# Designing a minibinder for a hydrogenase maturation protease

The target is a hydrogenase maturation protease from Desulfuromonadales.

Target sequence: MRIIGIGNPLMGDDGIGIAAVAALEKEGVPEGVDIIDGGTGGLTLLTLMEGAKRVILVDAVETGSPPGTILRLAGEDLEPETAASSLSLHSGGLPEVLALGRALGTLPPLILFGVQPHSVEVRLGLSDPVAAALPPLLALIREELKA

Starting binder sequence: PTEEELAEQEERFLEYLDSLSDESREILDANVARDFPEIYRRARESGDGDRTLFRLLRRLVAR

Modelled complex:
């Protein structure tokens, strides 16, 4: 199992994925679970996923939902032909990265936990609604580890 | 994977590239140039750049 956080901690709520993996590292995870800071993403995510039996991705996701809303998507729900082709806030778009990995035949089973940001701006720290989403986000990730 | 399975995946990869709009292909190329500049350079210099791209990317991400 591999948990990969994506985002930029210098850009407000875009740091939620990085904050989540930092919190998991501090609290601890079961043996056999790797925690990875995936940076701002891009195609290098494909190398970070190589050889994993399963991957959990954590990222800020623009869905038009209230700030702090948590979304769980299976990898198949992230196909580029869907209306949500720009779910991720990062360059290259996460659905496009995953489509490439699928086309290469290298993509492991994966789940995305997305958090709706309130603000993405140059600042350290999460907005109140996104910070409040962190504890339930970690609980959902830990429940996924039991499956 | 077998040589047959790899050849089938290569053809699926080429079909994927052909399915992209010109805009989407430009974005893909820009992302490859940013994240894997040596792979991008070698594919551009190749006479069959798309197949070269498949082979190099797959070798990198399937280690």
């Amino acid at each position: 199992m591999r948990i990969i956080g994506i985002g930029n901690p210098l850009m407000g709520d875009d740091g939620i994925g990085i904050a989540a993996v930092a919190a998991l590292e501090k609290e601890g995870v079961p043996e056999g679970v790797d925690i990875i800071d995936g940076g701002t993403g891009g195609l290098t995510l494909l190398t970070l996923m190589e050889g994993a039996k399963r991957v959990i991705l954590v990222d800020a996701v623009e869905t038009g939902s209230p700030p702090g809303t948590i979304l769980r998507l299976a990898g198949e729900d992230l196909e580029p032909e869907t209306a949500a082709s720009s779910l991720s806030l990062h360059s290259g778009g996460l659905p496009e990265v995953l489509a490439l990995g699928r086309a290469l035949g290298t993509l492991p089973p994966l789940i995305l936990f997305g958090v709706q940001p309130h603000s993405v701006e140059v600042r350290l720290g999460l907005s109140d609604p996104v910070a409040a989403a962190l504890p339930p986000l970690l609980a959902l990730i830990r429940e996924e580890l039991k499956a | 994977p077998t040589e047959e399975e790899l050849a089938e995946q290569e053809e699926r990869f080429l079909e994927y590239l052909d399915s992209l709009s010109d805009e989407s292909r430009e974005i893909l190329d820009a992302n490859v140039a940013r994240d894997f500049p040596e792979i991008y350079r070698r594919a551009r210099e190749s006479g069959d750049g798309d197949r070269t791209l498949f082979r190099l990317l797959r070798r990198l991400v399937a280690r």

Every structure and outcome described here is computed, and none has been measured in an experiment.

## The helices facing target Leu100 and Leu104

Round 1. Would the Y16F+V61A variant be predicted to bind less well than the starting design, our first template?

Result: Yes, less well. In the template, binder Tyr16 rests against target Ala99, Leu100 and Ala103, while binder Val61 meets target Leu46 and Thr106. The variant cannot be placed reliably on the target. Losing the tyrosine hydroxyl, shrinking the valine, or both could be responsible.

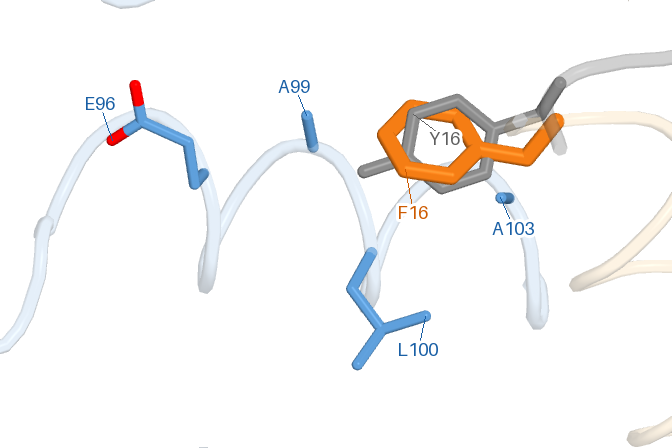
Y16F beside target Glu96, Ala99, Leu100 and Ala103, with the old side chain gray, the new one orange and target residues blue. The close-ups each come from a single predicted structure, whose polar contacts are dashed; some don't hold up in repeat predictions, and the text doesn't count them.

Round 2. What does L28Y do to predicted affinity for the target?

Result: It lowers it sharply. Leu28, on the binder's second helix, makes a nonpolar contact with target Leu100, and with tyrosine there no dependable binding arrangement emerges. A larger, rigid ring with a polar tip probably fits poorly where two leucines met.

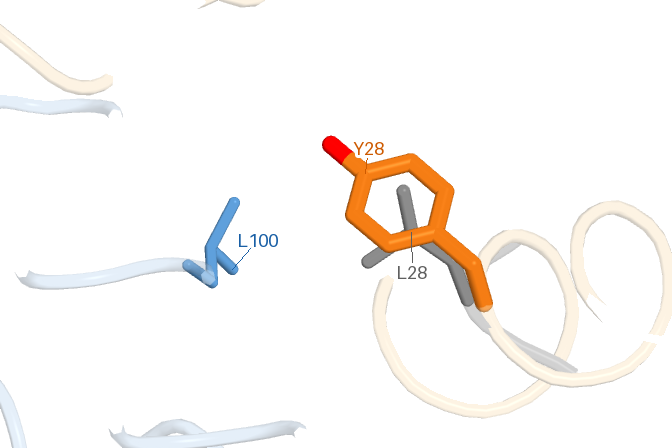
L28Y near target Leu100, with the variant laid onto the template's pose.

Round 3. Is the L57I+R58E variant expected to bind the target worse?

Result: Yes, far worse. Binder Leu57 touches target Leu104, and binder Arg58 hydrogen-bonds to that residue's backbone while leaning on target Thr106. The variant's placement is uncertain. Glutamate cannot donate a hydrogen bond as arginine does, and isoleucine branches closer to the backbone than leucine, so either substitution might disturb this patch.

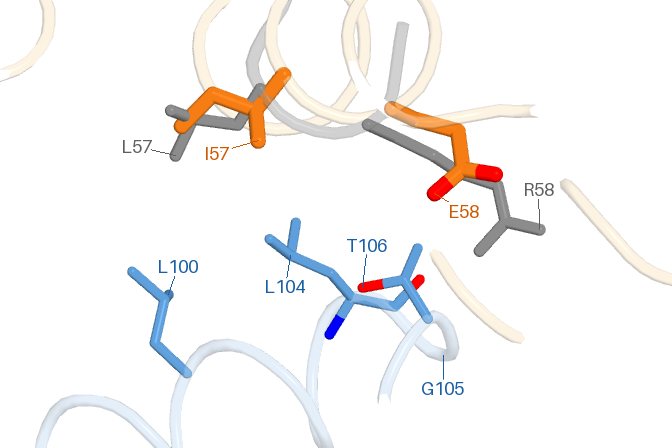
L57I+R58E near target Leu100, Leu104, Gly105 and Thr106, with the variant laid onto the template's pose.

Round 4. Say we engineer F13W+A62G into the binder. Gain, loss, or no real change in predicted binding?

Result: A large loss. Binder Phe13 sits among target Leu100, Ala103 and Leu104, whereas binder Ala62 only grazes target Glu50 and Thr106. The variant yields no convincing complex. Tryptophan may crowd the phenylalanine's site, and flexible glycine may loosen the end of the binder's fourth helix.

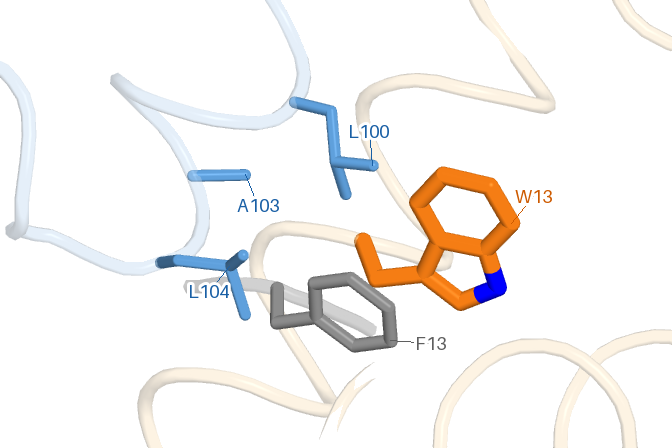
F13W beside target Leu100, Ala103 and Leu104.

Round 5. Would the Q9T+Y16F+V61Q variant be expected to bind less well than the template?

Result: Yes, much less well. Binder Gln9 hydrogen-bonds to the backbone of target Ala103 and lies against target Leu104 and Gly105, and threonine may be too short to do the same. The binder also loses the Tyr16 hydroxyl and puts a polar amide where Val61 met target Leu46. With no trustworthy pose and three simultaneous substitutions, the cause stays open.

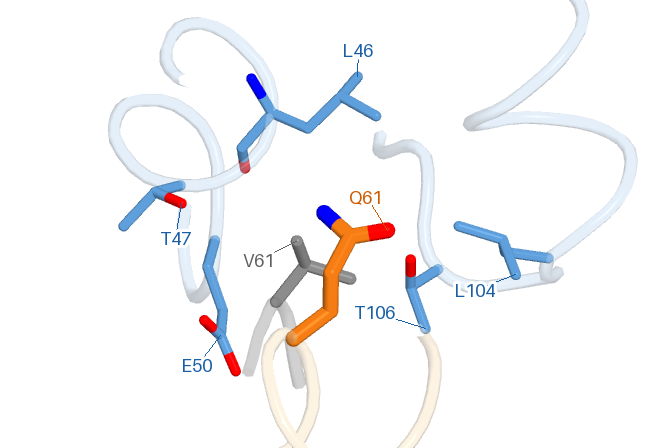
V61Q among target Leu46, Thr47, Glu50, Leu104 and Thr106.

Round 6. Can you tell what V61I does to computed affinity?

Result: It raises it. Binder Ile61 touches target Leu46 and Thr106, just as valine did. Isoleucine keeps valine's branched, nonpolar character and adds a carbon, so it plausibly fills the same space more completely. V61I is carried forward in the template.

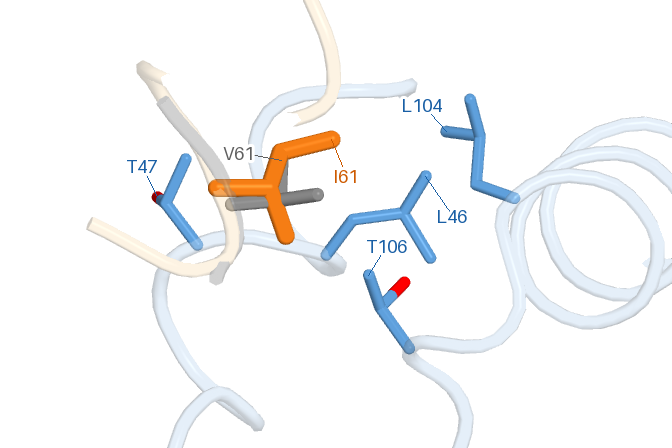
V61I among target Leu46, Thr47, Leu104 and Thr106.

## The surface from target Leu43 to Ala103, and the scaffold behind it

Round 7. Is the F36H variant predicted to bind the target worse?

Result: Yes, far worse. Phe36 reaches from a binder loop to cover target Leu43 and Thr44, while the histidine variant has no well-defined position on the target. Histidine is also a flat ring, but smaller and more polar, which suggests that this site depends on a broad hydrophobic face.

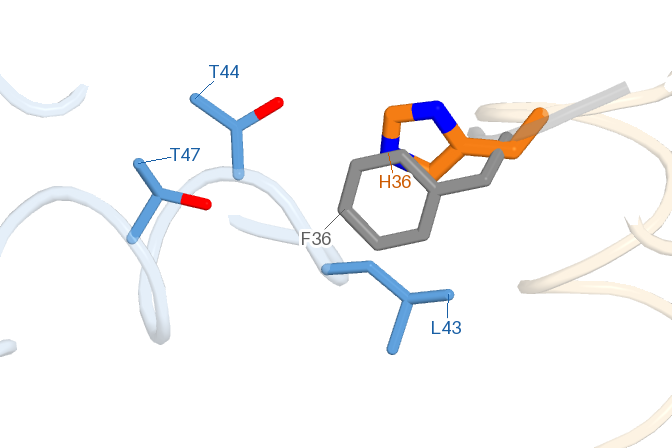
F36H beside target Leu43, Thr44 and Thr47.

Round 8. Suppose we build I27V+L28Y into the binder. Gain, loss, or no real change in modelled binding?

Result: A large loss. Binder Ile27 only brushes target Glu96, while binder Leu28 sits against target Leu100. The variant cannot be positioned with confidence. L28Y was very damaging alone in round 2, so it is the likelier cause, and shortening its neighbour brings no rescue.

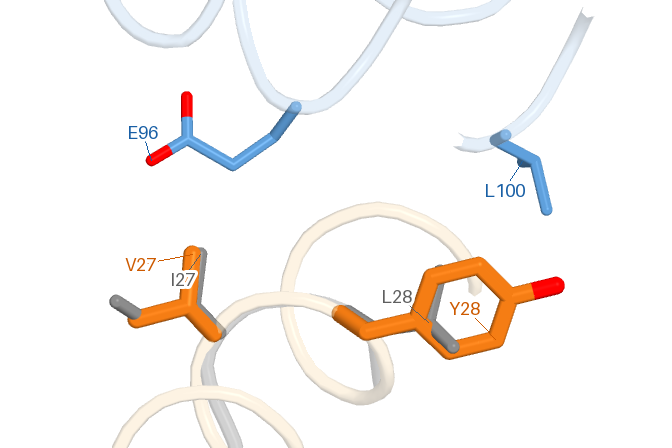
I27V+L28Y near target Glu96 and Leu100, with the variant laid onto the template's pose.

Round 9. Would the F13M+L28I+L57I variant be predicted to bind less well than the template?

Result: Yes, by a wide margin. In the template, binder Phe13 contacts target Ala103 and Leu104, and binder Leu28 and Leu57 meet target Leu100 and Leu104 respectively. The variant's binding mode is unresolved. All three replacements are hydrophobic, so shape or helix preference apparently matters too, though no single substitution can be blamed.

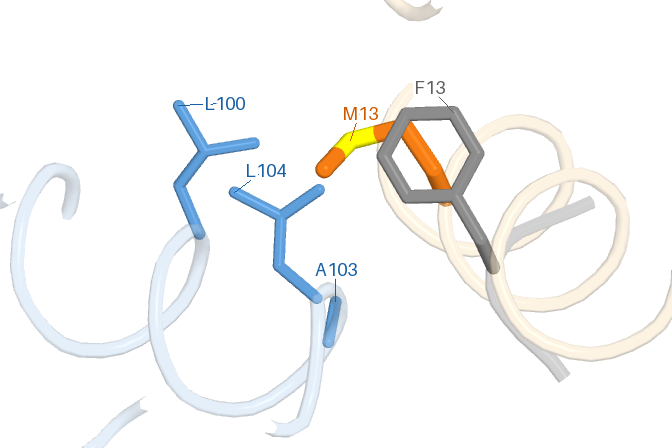
F13M beside target Leu100, Ala103 and Leu104.

Round 10. What does I39V+E45A+S46A do to predicted affinity?

Result: It leaves it about unchanged. These positions lie in the binder's third helix and the following loop, and none keeps a consistent contact with the target before or after. That probably explains why smaller side chains are tolerated. The template stays as it is.

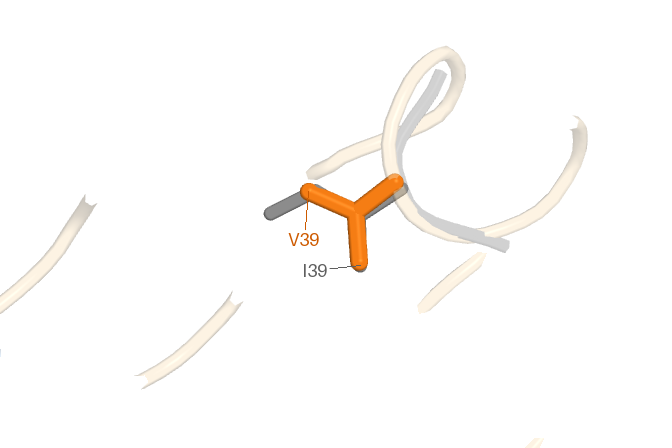
I39V, with no target residue near enough to be drawn.

Round 11. Is the N31A+L60Q+R63Q variant expected to bind the target worse?

Result: No, better. Binder Ala31 keeps the contact that asparagine made with target Leu43. Binder Gln60 lightly touches target Thr47, where the template's Leu60 had no lasting contact, and binder Gln63 gives up arginine's glancing contact with target Glu50.

A nonpolar, helix-favoring alanine may suit the target's leucine better than an amide does, but the credit belongs to the three substitutions together. All three join the template.

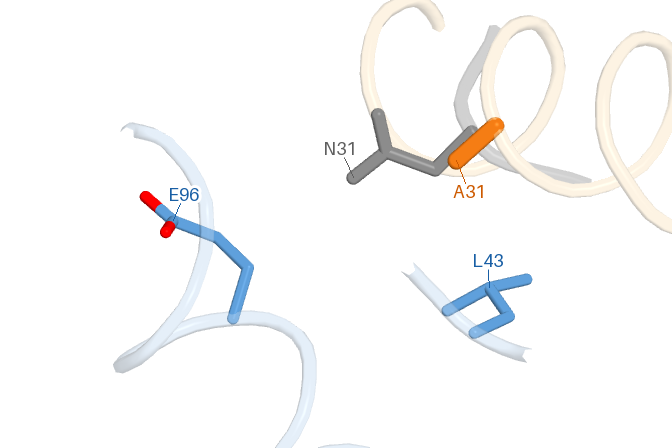
N31A near target Leu43 and Glu96.

Round 12. Say we introduce Y16Q. Gain, loss, or no real change in predicted binding?

Result: A large loss. Binder Tyr16 spans target Ala99, Leu100 and Ala103, but glutamine reaches only Ala103. Binder Gln9 also loses its hydrogen bond to the backbone of target Ala103 and its contacts with target Leu104 and Gly105.

Binder Ser24 and Ile27 now lie against target Glu96, the serine with a hydrogen bond, yet this does not compensate. The ring seems both to cover nonpolar surface and to hold the binder's first helix in place.

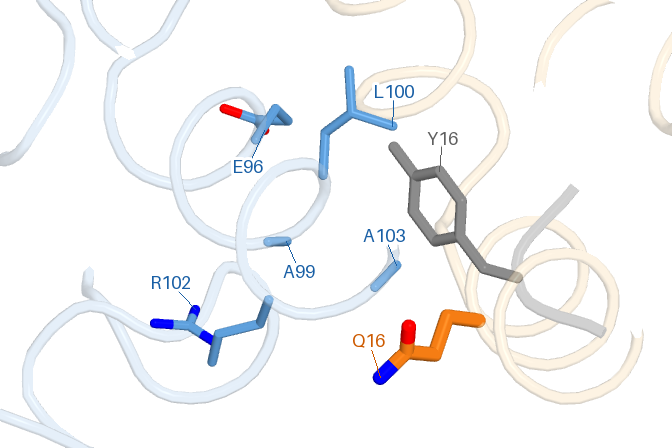
Y16Q beside target Glu96, Ala99, Leu100, Arg102 and Ala103.

Round 13. Would the D35I+A62H variant be expected to bind less well than the template?

Result: Yes, far less well. Binder Asp35 rests on target Leu43 and hydrogen-bonds to its backbone, while binder Ala62 just reaches target Glu50. No reliable pose is found for the variant. An isoleucine side chain cannot form that hydrogen bond, which is a plausible cause, although the bulk of histidine may also contribute.

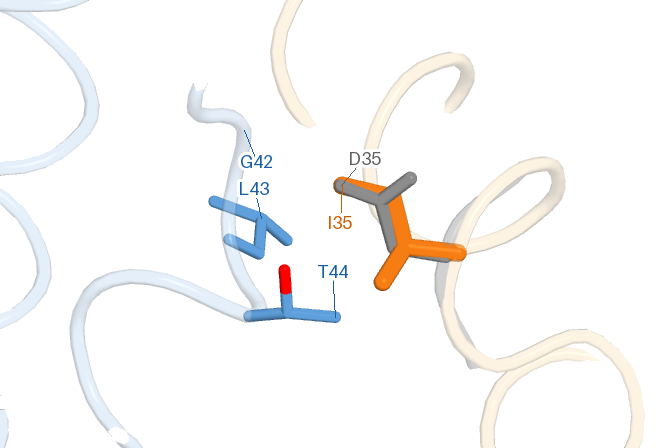
D35I near target Gly42, Leu43 and Thr44, with the variant laid onto the template's pose.

Round 14. Can you tell what L28W+F36V+A62Y does to modelled affinity?

Result: It lowers it greatly. Binder Leu28, which meets target Leu100, and binder Ala62, which skims target Glu50, both become large aromatics. Meanwhile binder Phe36 loses the ring that covers target Leu43 and Thr44. Crowding at some sites and a gap at another could explain the loss, but the variant's placement is too uncertain to tell.

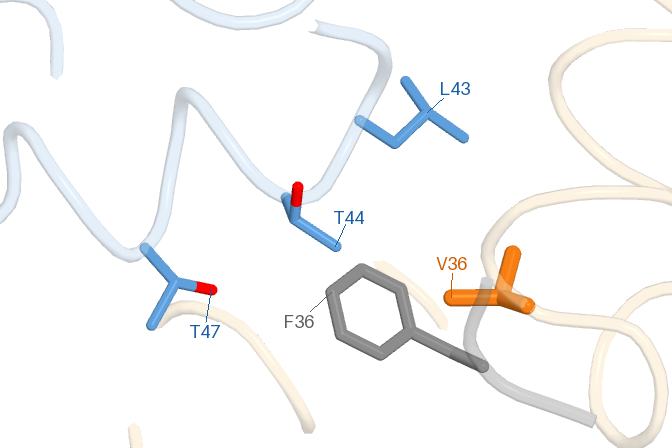
F36V beside target Leu43, Thr44 and Thr47.

## The fourth helix at target Leu104, and the supporting scaffold

Round 15. Is the L57D variant predicted to bind the target worse?

Result: Yes, far worse. Binder Leu57 lies against target Leu104, whereas the variant adopts a different pose in which Asp57 only grazes target Thr40. Burying a charge against a leucine is costly, which probably disfavors the original arrangement.

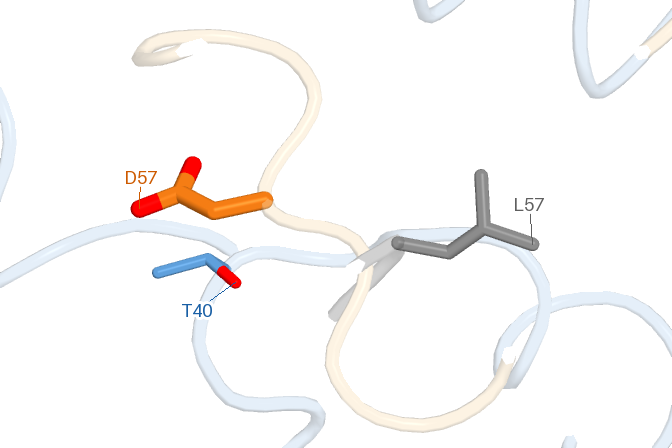
L57D near target Thr40, with the old binder laid onto the new pose.

Round 16. Suppose we engineer S21G+I39V into the binder. Gain, loss, or no real change in computed binding?

Result: A gain. Neither binder position has a persistent target contact before or after, though elsewhere binder Arg58 now nestles against target Leu104. The contacts do not directly explain the improvement. Glycine may let the loop between the binder's first two helices settle differently, but neither substitution is tested alone. Both enter the template.

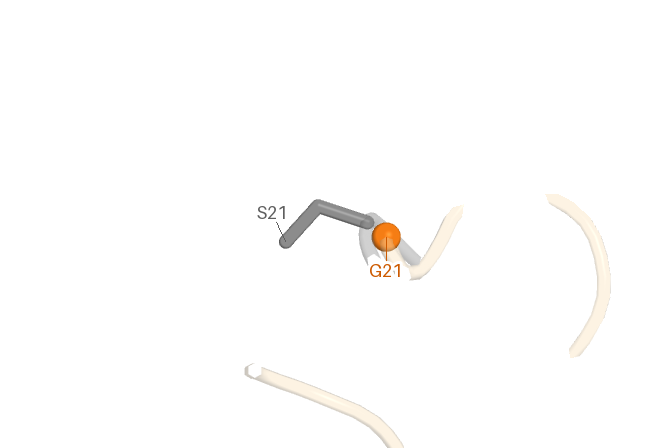
S21G, with no target residue close enough to be drawn.

Round 17. Would the L57W variant be predicted to bind less well than the template?

Result: Yes, much less well. Binder Trp57 keeps leucine's contact with target Leu104, adds contacts with target Leu43 and Leu46, and hydrogen-bonds to target Thr47 and the Leu43 backbone. The pose shifts, bringing binder Arg12, Phe13 and Ile27 against target Leu104, Leu100 and Glu96 respectively.

However, binder Gln9 loses its hydrogen bond to target Ala103 and its hold on target Leu104 and Gly105. The bulky ring appears to lever the binder out of its favored position, so new contacts need not mean a better fit.

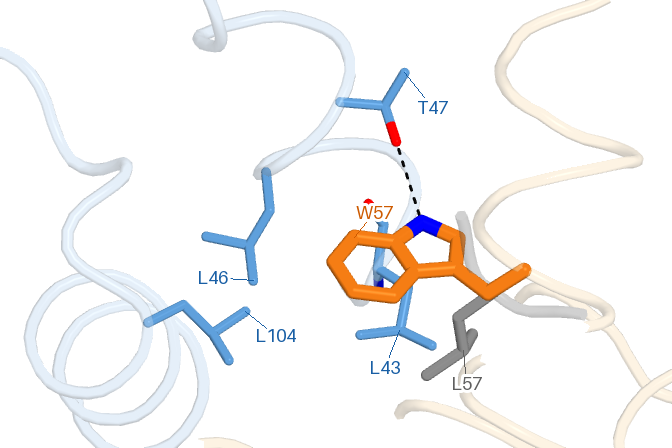
L57W among target Leu43, Leu46, Thr47 and Leu104, with the old binder laid onto the new pose.

Round 18. What does G49P+D50N do to expected affinity?

Result: It leaves it essentially unchanged. Both positions sit early in the binder's fourth helix, without a stable target contact in either version. Proline is often tolerated near the start of a helix, and the aspartate's charge seems dispensable here. Neither substitution is kept.

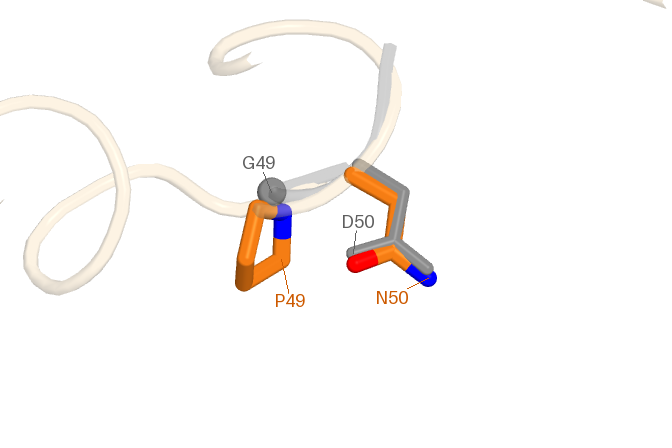
G49P+D50N, with no target residue within drawing range.

## The whole interface

The best design is the template from round 16, carrying S21G+N31A+I39V+L60Q+V61I+R63Q. It is predicted to bind far better than the starting design, and its interface is modelled with confidence.

Final binder sequence: PTEEELAEQEERFLEYLDSLGDESREILDAAVARDFPEVYRRARESGDGDRTLFRLLRRQIAQ

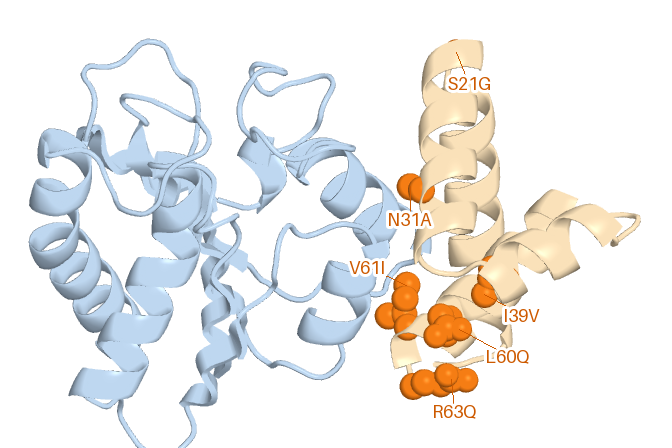
The final complex, with the target pale blue, the binder pale orange and side chains that differ from the start shown as orange spheres.

The predictions favor a closely fitted hydrophobic face over the target's leucines. On one side, binder Phe13, Tyr16, Leu28, Phe54 and Leu57 cover the target helix bearing Leu100, Ala103 and Leu104. Single substitutions support tyrosine at position 16 and leucine at 28 and 57, while the case for Phe13 rests on combined changes. On the other side, binder Ala31, Val32 and Phe36 gather around target Leu43, with phenylalanine strongly preferred to histidine at 36. Beside target Leu46, binder position 61 does better with isoleucine than valine. Binder Val32 and Phe54 are never varied.

The favored design also hydrogen-bonds to the target's backbone, through binder Gln9 to target Arg102 and Ala103, binder Asp35 to target Leu43, and binder Arg58 to target Leu104. Polar side chains with this reach and bonding ability appear worth keeping, although each is replaced only alongside other substitutions.

The predictions disfavor bulky aromatics at binder positions 28 and 57, a negative charge at 57, and smaller, more polar replacements for the rings at 16 and 36. They favor keeping the central side chains and their backbone hydrogen bonds intact while making modest adjustments around them.